Our target is a dehydrogenase from bacteria, possibly one domain of a longer protein: MSLLKNKTIIVTGAGGNIGQAYCRGFLAMGANVVAADLVDISREAAAWGSADRVLVVTADVVRQQDCDAMAAAAVSKFGRIDGLLNNAGFFKSASFGSFLDIPADEWNLCYEVNVKGSWQCIKAVHAQMKLQGQGSIVNVSSNTPYKGVPNFLHYVSSKAAIVGLSRALAREVGGDGIIVNTLCPDLIPDDDIIARQGTIADERIIAGRCIRRTQLPEDMVGAAAFLFSDLAGFVTGQSLLVNGGAHFN

The starting binder is a nanobody, numbered straight along its chain: QVQLQESGGGLVQPGGSLRLSCAASGLTATYARMSWYRQAPGKERELVATTILGLNSIQYADSVKGRFTISRDNAKNTVSLQMNSLKPEDTAVYYCNLKVVYGDADYQYWGQGTQVTVSS

Every structure and every effect on binding in what follows is computed by a structure prediction model, and none of it has been measured.

We begin in the binder's third loop, CDR3, with two mutations made together: leucine in place of Val101 and asparagine in place of Asp104. In the starting design, which is our first baseline, Val101 packs against the target's Leu109 and its backbone hydrogen-bonds to the target's Ser93. Asp104 rests against the target's Gly16, with a backbone hydrogen bond to Lys92. The pair scores level with the baseline, which stays as it is. Leu101 still packs on Leu109 but gives up the Ser93 bond, while the Asn104 side chain now hydrogen-bonds to the backbone of the target's Asn87 and Gly89. Perhaps the gains and losses simply cancel.

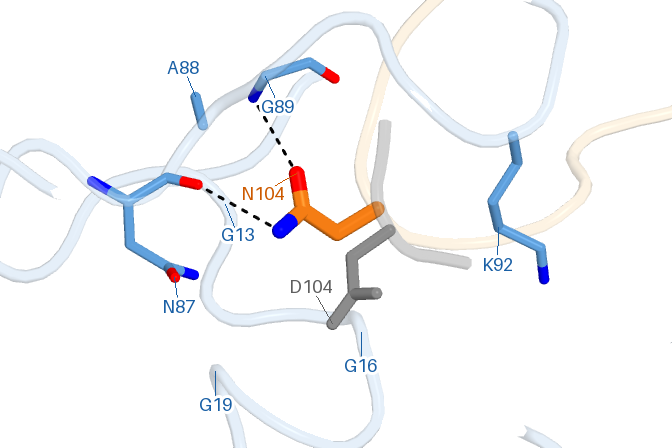
Asparagine in place of Asp104 (old side chain gray, new one orange), with target residues including Gly16, Asn87, Gly89 and Lys92 in blue. Here and below, any dashes link polar atoms that lie close in one sampled model; the text follows the consensus of the predictions, so the two can differ.

The next variant puts aspartate in place of Ala29, in CDR1, and arginine in place of Asn56, in CDR2. Ala29 is a small side chain packed on the target's Leu38; Asn56 offers a backbone hydrogen bond to the target's Asp105. This double variant is expected to be a much weaker binder, and the baseline is kept. The model can no longer place either new residue against the target with confidence. One plausible cause is the negative charge that aspartate brings to a spot where a small nonpolar side chain had faced a leucine, but arginine's share can't be separated out.

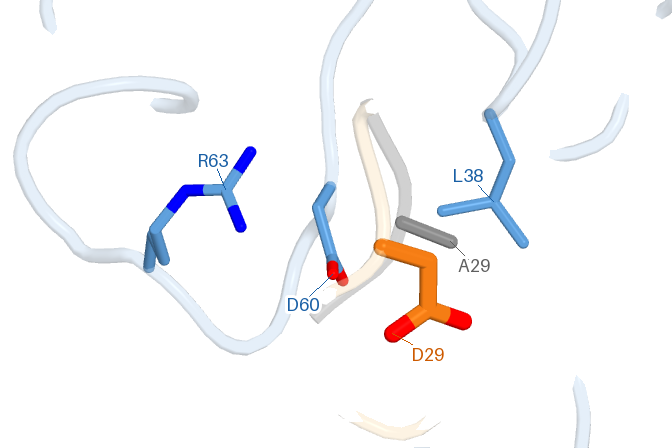
Aspartate in place of Ala29, laid onto the earlier design's pose, near the target's Leu38, Asp60 and Arg63.

What if position 29 stays nonpolar and just grows? Here valine replaces Ala29, alone, at the same contact with the target's Leu38. By the model, this variant is less likely to bind, and the baseline stands. The contacts don't tell us why: Val29 still packs on Leu38, and the neighboring Thr28 side chain even picks up a hydrogen bond to that leucine's backbone.

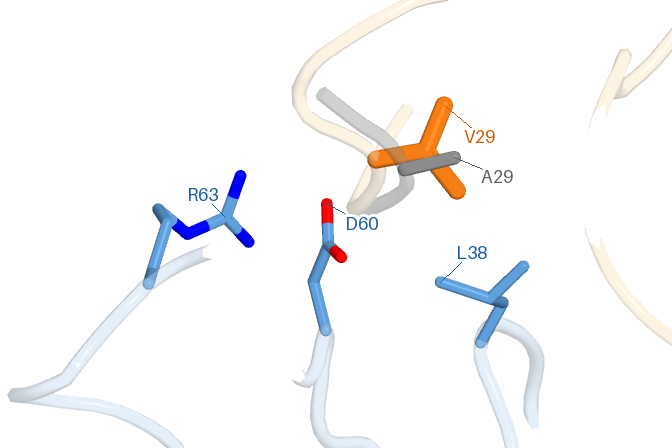
Valine in place of Ala29, with the target's Leu38, Asp60 and Arg63.

Now we move one residue back and pair it with CDR3: asparagine in place of Thr28, and isoleucine in place of Val101. Thr28 packs on the target's Thr58 and hydrogen-bonds to Arg63 through its backbone; Val101 has the Leu109 and Ser93 contacts we met earlier. The result is a predicted gain, so this variant becomes the new baseline. The Asn28 side chain reaches hydrogen bonds with the target's Arg63 and Asp66 and with the backbone of Thr58, and its own backbone bonds to that of Leu38. Ile101 keeps its packing on Leu109, though the Ser93 bond drops out of this model. Asparagine's polar amide probably suits this polar patch, but the two mutations arrive together, so neither can claim the gain.

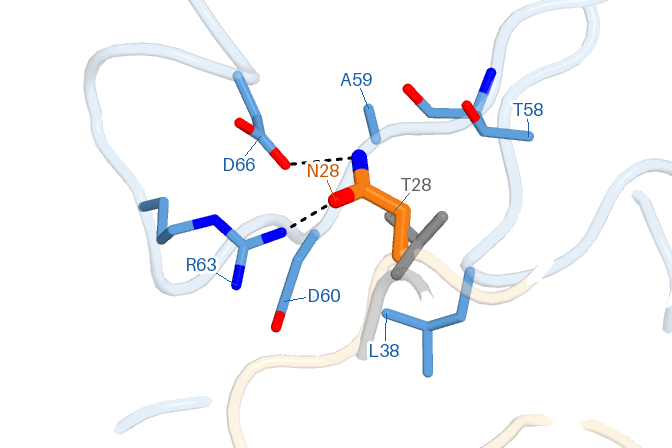
Asparagine in place of Thr28, with target residues including Leu38, Thr58, Arg63 and Asp66.

With that background in place, valine in place of Ala29 comes round again. In this baseline Ala29 only grazes the target's Leu38, Asp60 and Arg63. This time there is essentially no change in score, and the baseline is retained. Val29 does pack on Leu38, but Asn28 next door loses its side-chain bonds to Thr58's backbone and to Asp66, and the binder's Thr30 loses its bond to Arg63. Better nonpolar contact may be offset by poorer polar contact.

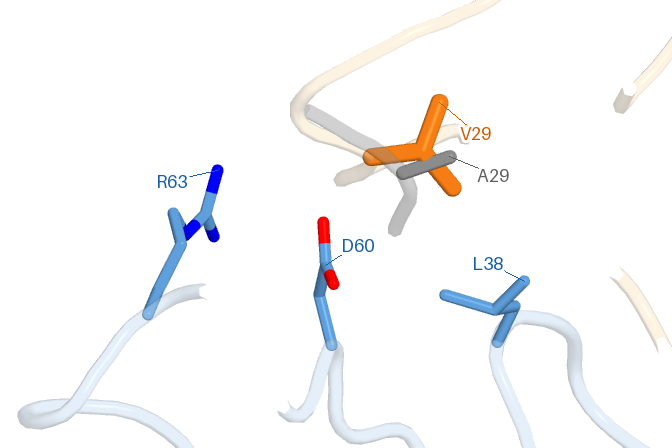
Valine in place of Ala29 in the updated design, with the target's Leu38, Asp60 and Arg63.

Next come two isoleucines, one in place of Gly26 in CDR1 and one in place of Asp104 in CDR3. Gly26 lies at the edge, only brushing the target's Leu38, Val39 and Asp40. Asp104 is busier: it packs on the target's Gly13 and Ala88 and its side chain hydrogen-bonds to the backbone of Gly89, although it also sits close to Asp37, a like charge. The variant is computed to be strongly unfavorable, so the baseline holds. Ile26 finds no steady contact, and Ile104 merely skims the target around Gly16 and Gly89. An isoleucine side chain can't replace aspartate's hydrogen bond, which may be part of the loss; the effect of Ile26 remains unknown.

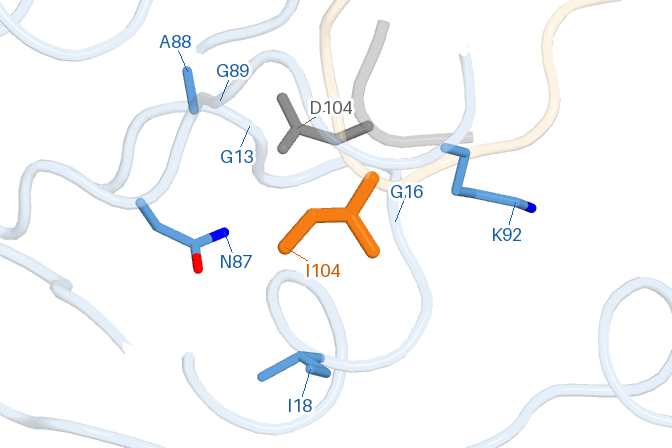
Isoleucine in place of Asp104, with target residues including Gly13, Ala88, Gly89 and Lys92.

Consider Tyr102, in the middle of CDR3. It packs among the target's Leu38, Asp60, Phe90, Leu109 and Val113, and it hydrogen-bonds to Asp60. The mutation is arginine in place of Tyr102, on its own. The variant scores far below the baseline, which is unchanged. Arg102 has no reliably predicted position at the interface. The likely reason is that a charged side chain is a poor substitute for an aromatic ring among so many nonpolar neighbors.

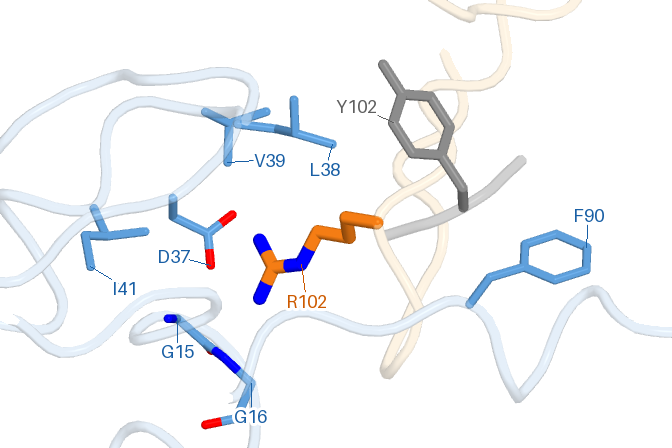
Arginine in place of Tyr102, with target residues including Asp37, Leu38, Val39 and Phe90.

Right beside it, serine goes in place of Gly103. The glycine has only marginal contact with the target's Leu38, Gly89 and Lys92. This single mutation is computed to be favorable, and the variant takes over as the baseline. Ser103 hydrogen-bonds to the target's Asp37. Nearby, the binder's Val100 now packs on Leu38, while Tyr102 loses its packing on Leu109. A small polar side chain facing an acidic residue is a sensible match, and that probably helps.

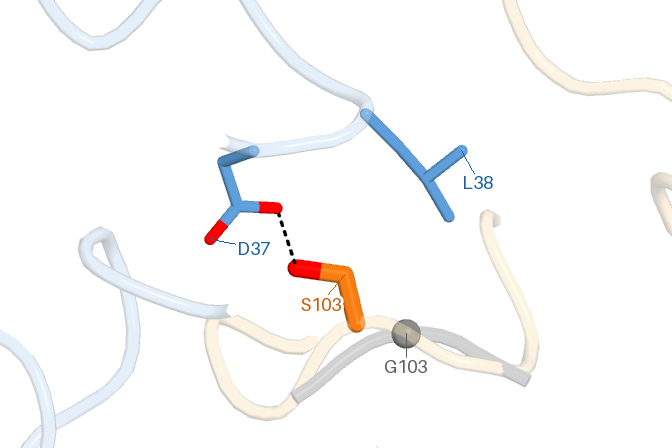
Serine in place of Gly103, with the target's Asp37 and Leu38.

Back to the first two loops, with serine in place of Tyr31 in CDR1 and proline in place of Ser57 in CDR2. Tyr31 packs on the target's Leu109 and Glu112 and hydrogen-bonds to Glu112; Ser57 just reaches Asp105. Together they bring a large predicted loss, and the baseline remains. Neither replacement settles into a trustworthy position on the target. Serine has no aromatic ring to cover Leu109, which likely matters, though proline could also be contributing.

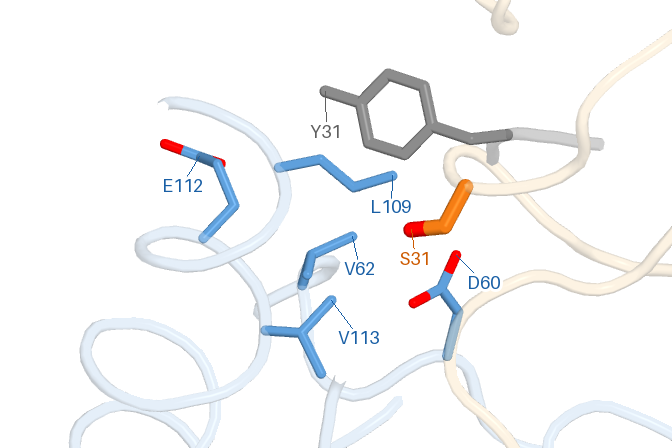
Serine in place of Tyr31, with target residues including Val62, Leu109 and Glu112.

A subtler change at the central tyrosine follows: phenylalanine in place of Tyr102, joined by leucine in place of Tyr109, also in CDR3. Tyr102 packs on the target's Leu38, Asp60, Phe90 and Val113 and bonds to Asp60. Tyr109 has only light contact with Val39. The model expects a far weaker binder, and we keep the baseline. It gives no dependable placement for either new residue. Phenylalanine retains the ring but lacks the hydroxyl, so losing the polar link to Asp60 may hurt, with the caveat that leucine came along too.

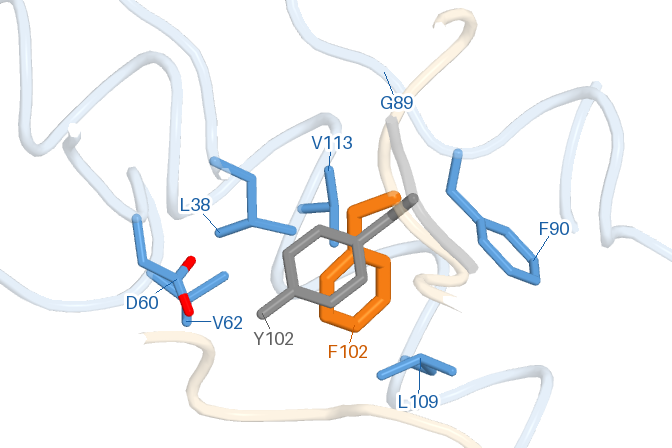
Phenylalanine in place of Tyr102, with target residues including Leu38, Asp60, Phe90 and Val113.

At position 101, histidine now goes in place of Ile101, which packs on the target's Leu109 and hydrogen-bonds through its backbone to Ser93. The variant scores below the baseline and is not carried forward. His101 actually keeps both contacts. Elsewhere, Tyr31 loses its packing on Glu112 and Asn56 its backbone bond to Asp105. Histidine is more polar than isoleucine, so it may simply be less at home against a leucine.

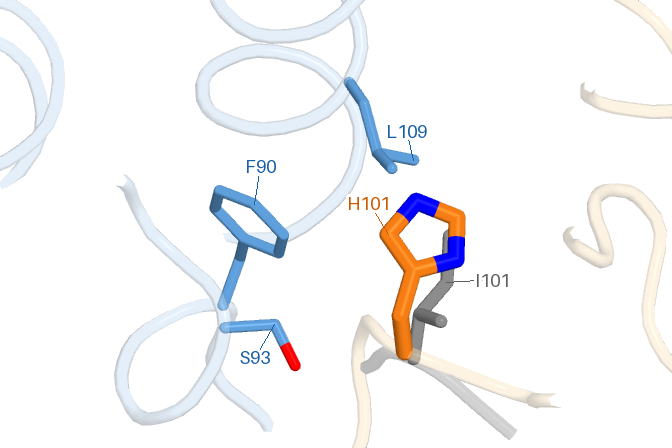
Histidine in place of Ile101, with the target's Phe90, Ser93 and Leu109.

Further along CDR3, aspartate goes in place of Ala105, a small residue just touching the target's Gly15 and Gly16. This is a predicted loss, and the baseline stays. On paper the contacts look richer: Asp105 of the binder packs on Gly16, forms a salt bridge with the target's Lys92 and bonds to the backbone of Asn17. But it also lies near the target's Asp190, and that like charge may count against it.

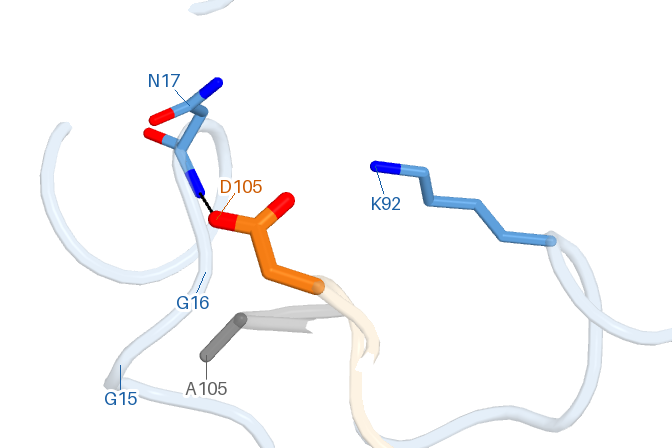
Aspartate in place of the binder's Ala105, with the target's Gly15, Gly16, Asn17 and Lys92.

Another double variant sets lysine in place of Asn28 and phenylalanine in place of Tyr102. Asn28 packs on the target's Thr58 and bonds to Arg63 through both backbone and side chain; Tyr102 has its nonpolar neighbors and its bond to Asp60. By the model, this variant is much less likely to bind, and the baseline is untouched. Lys28 still packs on Thr58 but loses Arg63, while Phe102 packs on Phe90 and Leu109 without the Asp60 bond. Lysine and Arg63 are both positively charged, a likely handicap, but the two mutations can't be disentangled.

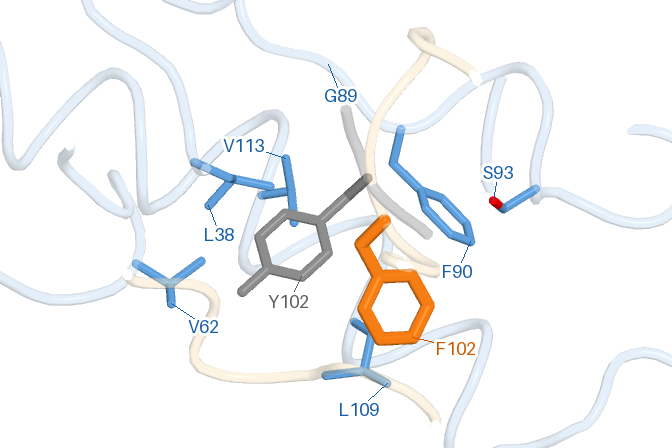
Phenylalanine in place of Tyr102 in the variant that also carries Lys28, with target residues including Leu38, Phe90, Leu109 and Val113.

Then we have alanine in place of Ser103 and arginine in place of Tyr109. Ser103 hydrogen-bonds to the target's Asp37, and Tyr109 lightly meets Val39. The pair is expected to be a weaker binder, leaving the baseline where it was. Ala103 packs on Leu38 instead, and Arg109 makes no lasting contact. Alanine's side chain can't hydrogen-bond to Asp37, which plausibly costs something, though Arg109 may share the blame.

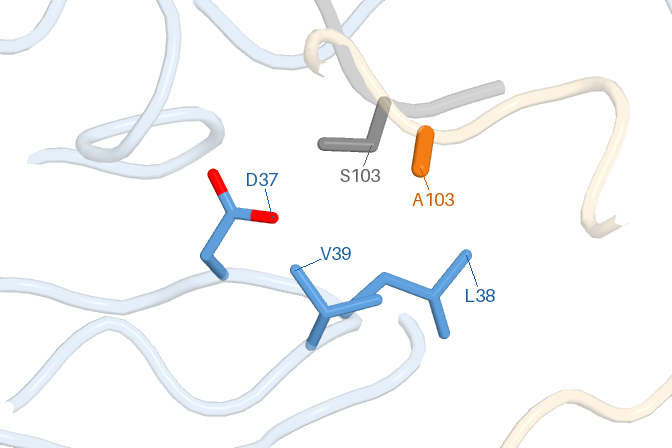
Alanine in place of Ser103, with the target's Asp37, Leu38 and Val39.

The following variant combines valine in place of Leu55, in CDR2, with asparagine in place of Ala105, in CDR3. Leu55 packs on the target's Asp105, and the binder's Ala105 barely meets Gly15 and Gly16. The pair is computed to be unfavorable, and the baseline persists. Val55 still packs on Asp105, and the Asn105 side chain gains a hydrogen bond to Gly15's backbone, while Ile101 loses its bond to Ser93. These contacts give no clear explanation.

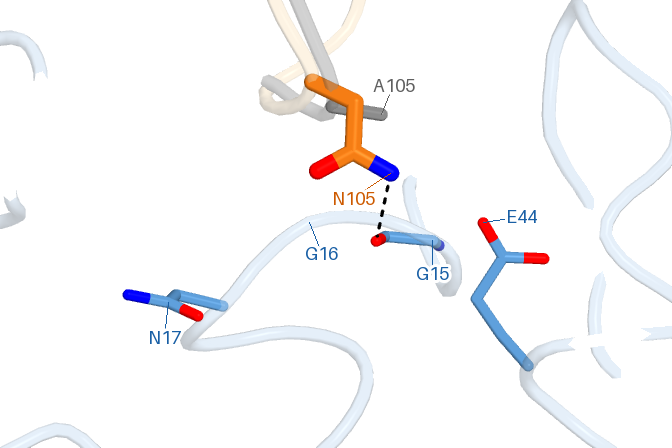
Asparagine in place of the binder's Ala105, with the target's Gly15, Gly16, Asn17 and Glu44.

Valine in place of Ala29 returns, now with isoleucine in place of Val100 in CDR3. Both old residues pack on the target's Leu38. The pair scores above the baseline and becomes the new one. Val29 and Ile100 both still pack on Leu38, whereas Asn28 loses its side-chain bond to Arg63 and its packing on Thr58. Two bulkier nonpolar side chains may cover that leucine better, but which of them matters more is unresolved.

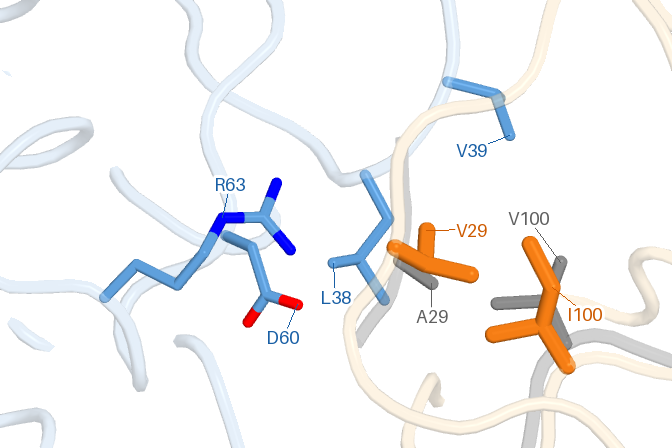
Valine in place of Ala29 and isoleucine in place of Val100, with the target's Leu38, Val39, Asp60 and Arg63.

That variant is the best design overall, predicted to be a far stronger binder than the start, and it carries Asn28, Val29, Ile100, Ile101 and Ser103: QVQLQESGGGLVQPGGSLRLSCAASGLNVTYARMSWYRQAPGKERELVATTILGLNSIQYADSVKGRFTISRDNAKNTVSLQMNSLKPEDTAVYYCNLKIIYSDADYQYWGQGTQVTVSS

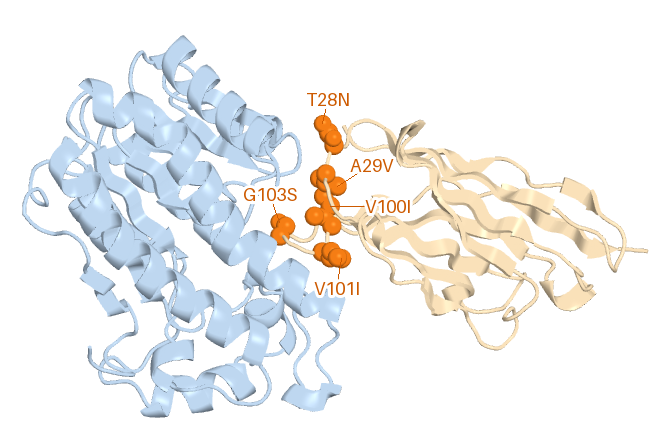
The whole final complex, target in pale blue and binder in pale orange, with the side chains that differ from the start as orange spheres.

So what does this target want, as far as the predictions go? Above all, they favor tyrosine at 102: an aromatic ring for the nonpolar surface around Leu38 and Phe90, plus a hydroxyl near Asp60. Arginine alone fares far worse there, and so does phenylalanine, though only ever tested with a partner. Tyrosine at 31 also looks important beside Leu109 and Glu112, again with a partner clouding the evidence.

Around Leu38 and Leu109, the model leans toward nonpolar side chains. Isoleucine at 101 beats histidine, and isoleucine at 100 arrives with a gain. Valine at 29 depends on its surroundings: worse at first, neutral later, and part of a gain beside Ile100. A charge at 29 is best avoided.

Polar spots call for small, well-matched groups. Serine at 103 helps by itself, apparently through Asp37, although that bond isn't among the confident contacts of the final complex. Asparagine at 28 sits in a favorable pair, while lysine there belongs to a poor one. At 104, aspartate or asparagine looks safer than isoleucine, and at 105 the small alanine is preferred to aspartate and perhaps to asparagine. Thr30 and Tyr107 also hold steady contacts, with Asp60 and Asp37 among others, but no variant tests them. The broad advice the predictions favor is to cover the leucines with nonpolar bulk, meet the acidic residues with neutral hydrogen-bonding groups, and be wary of adding charge.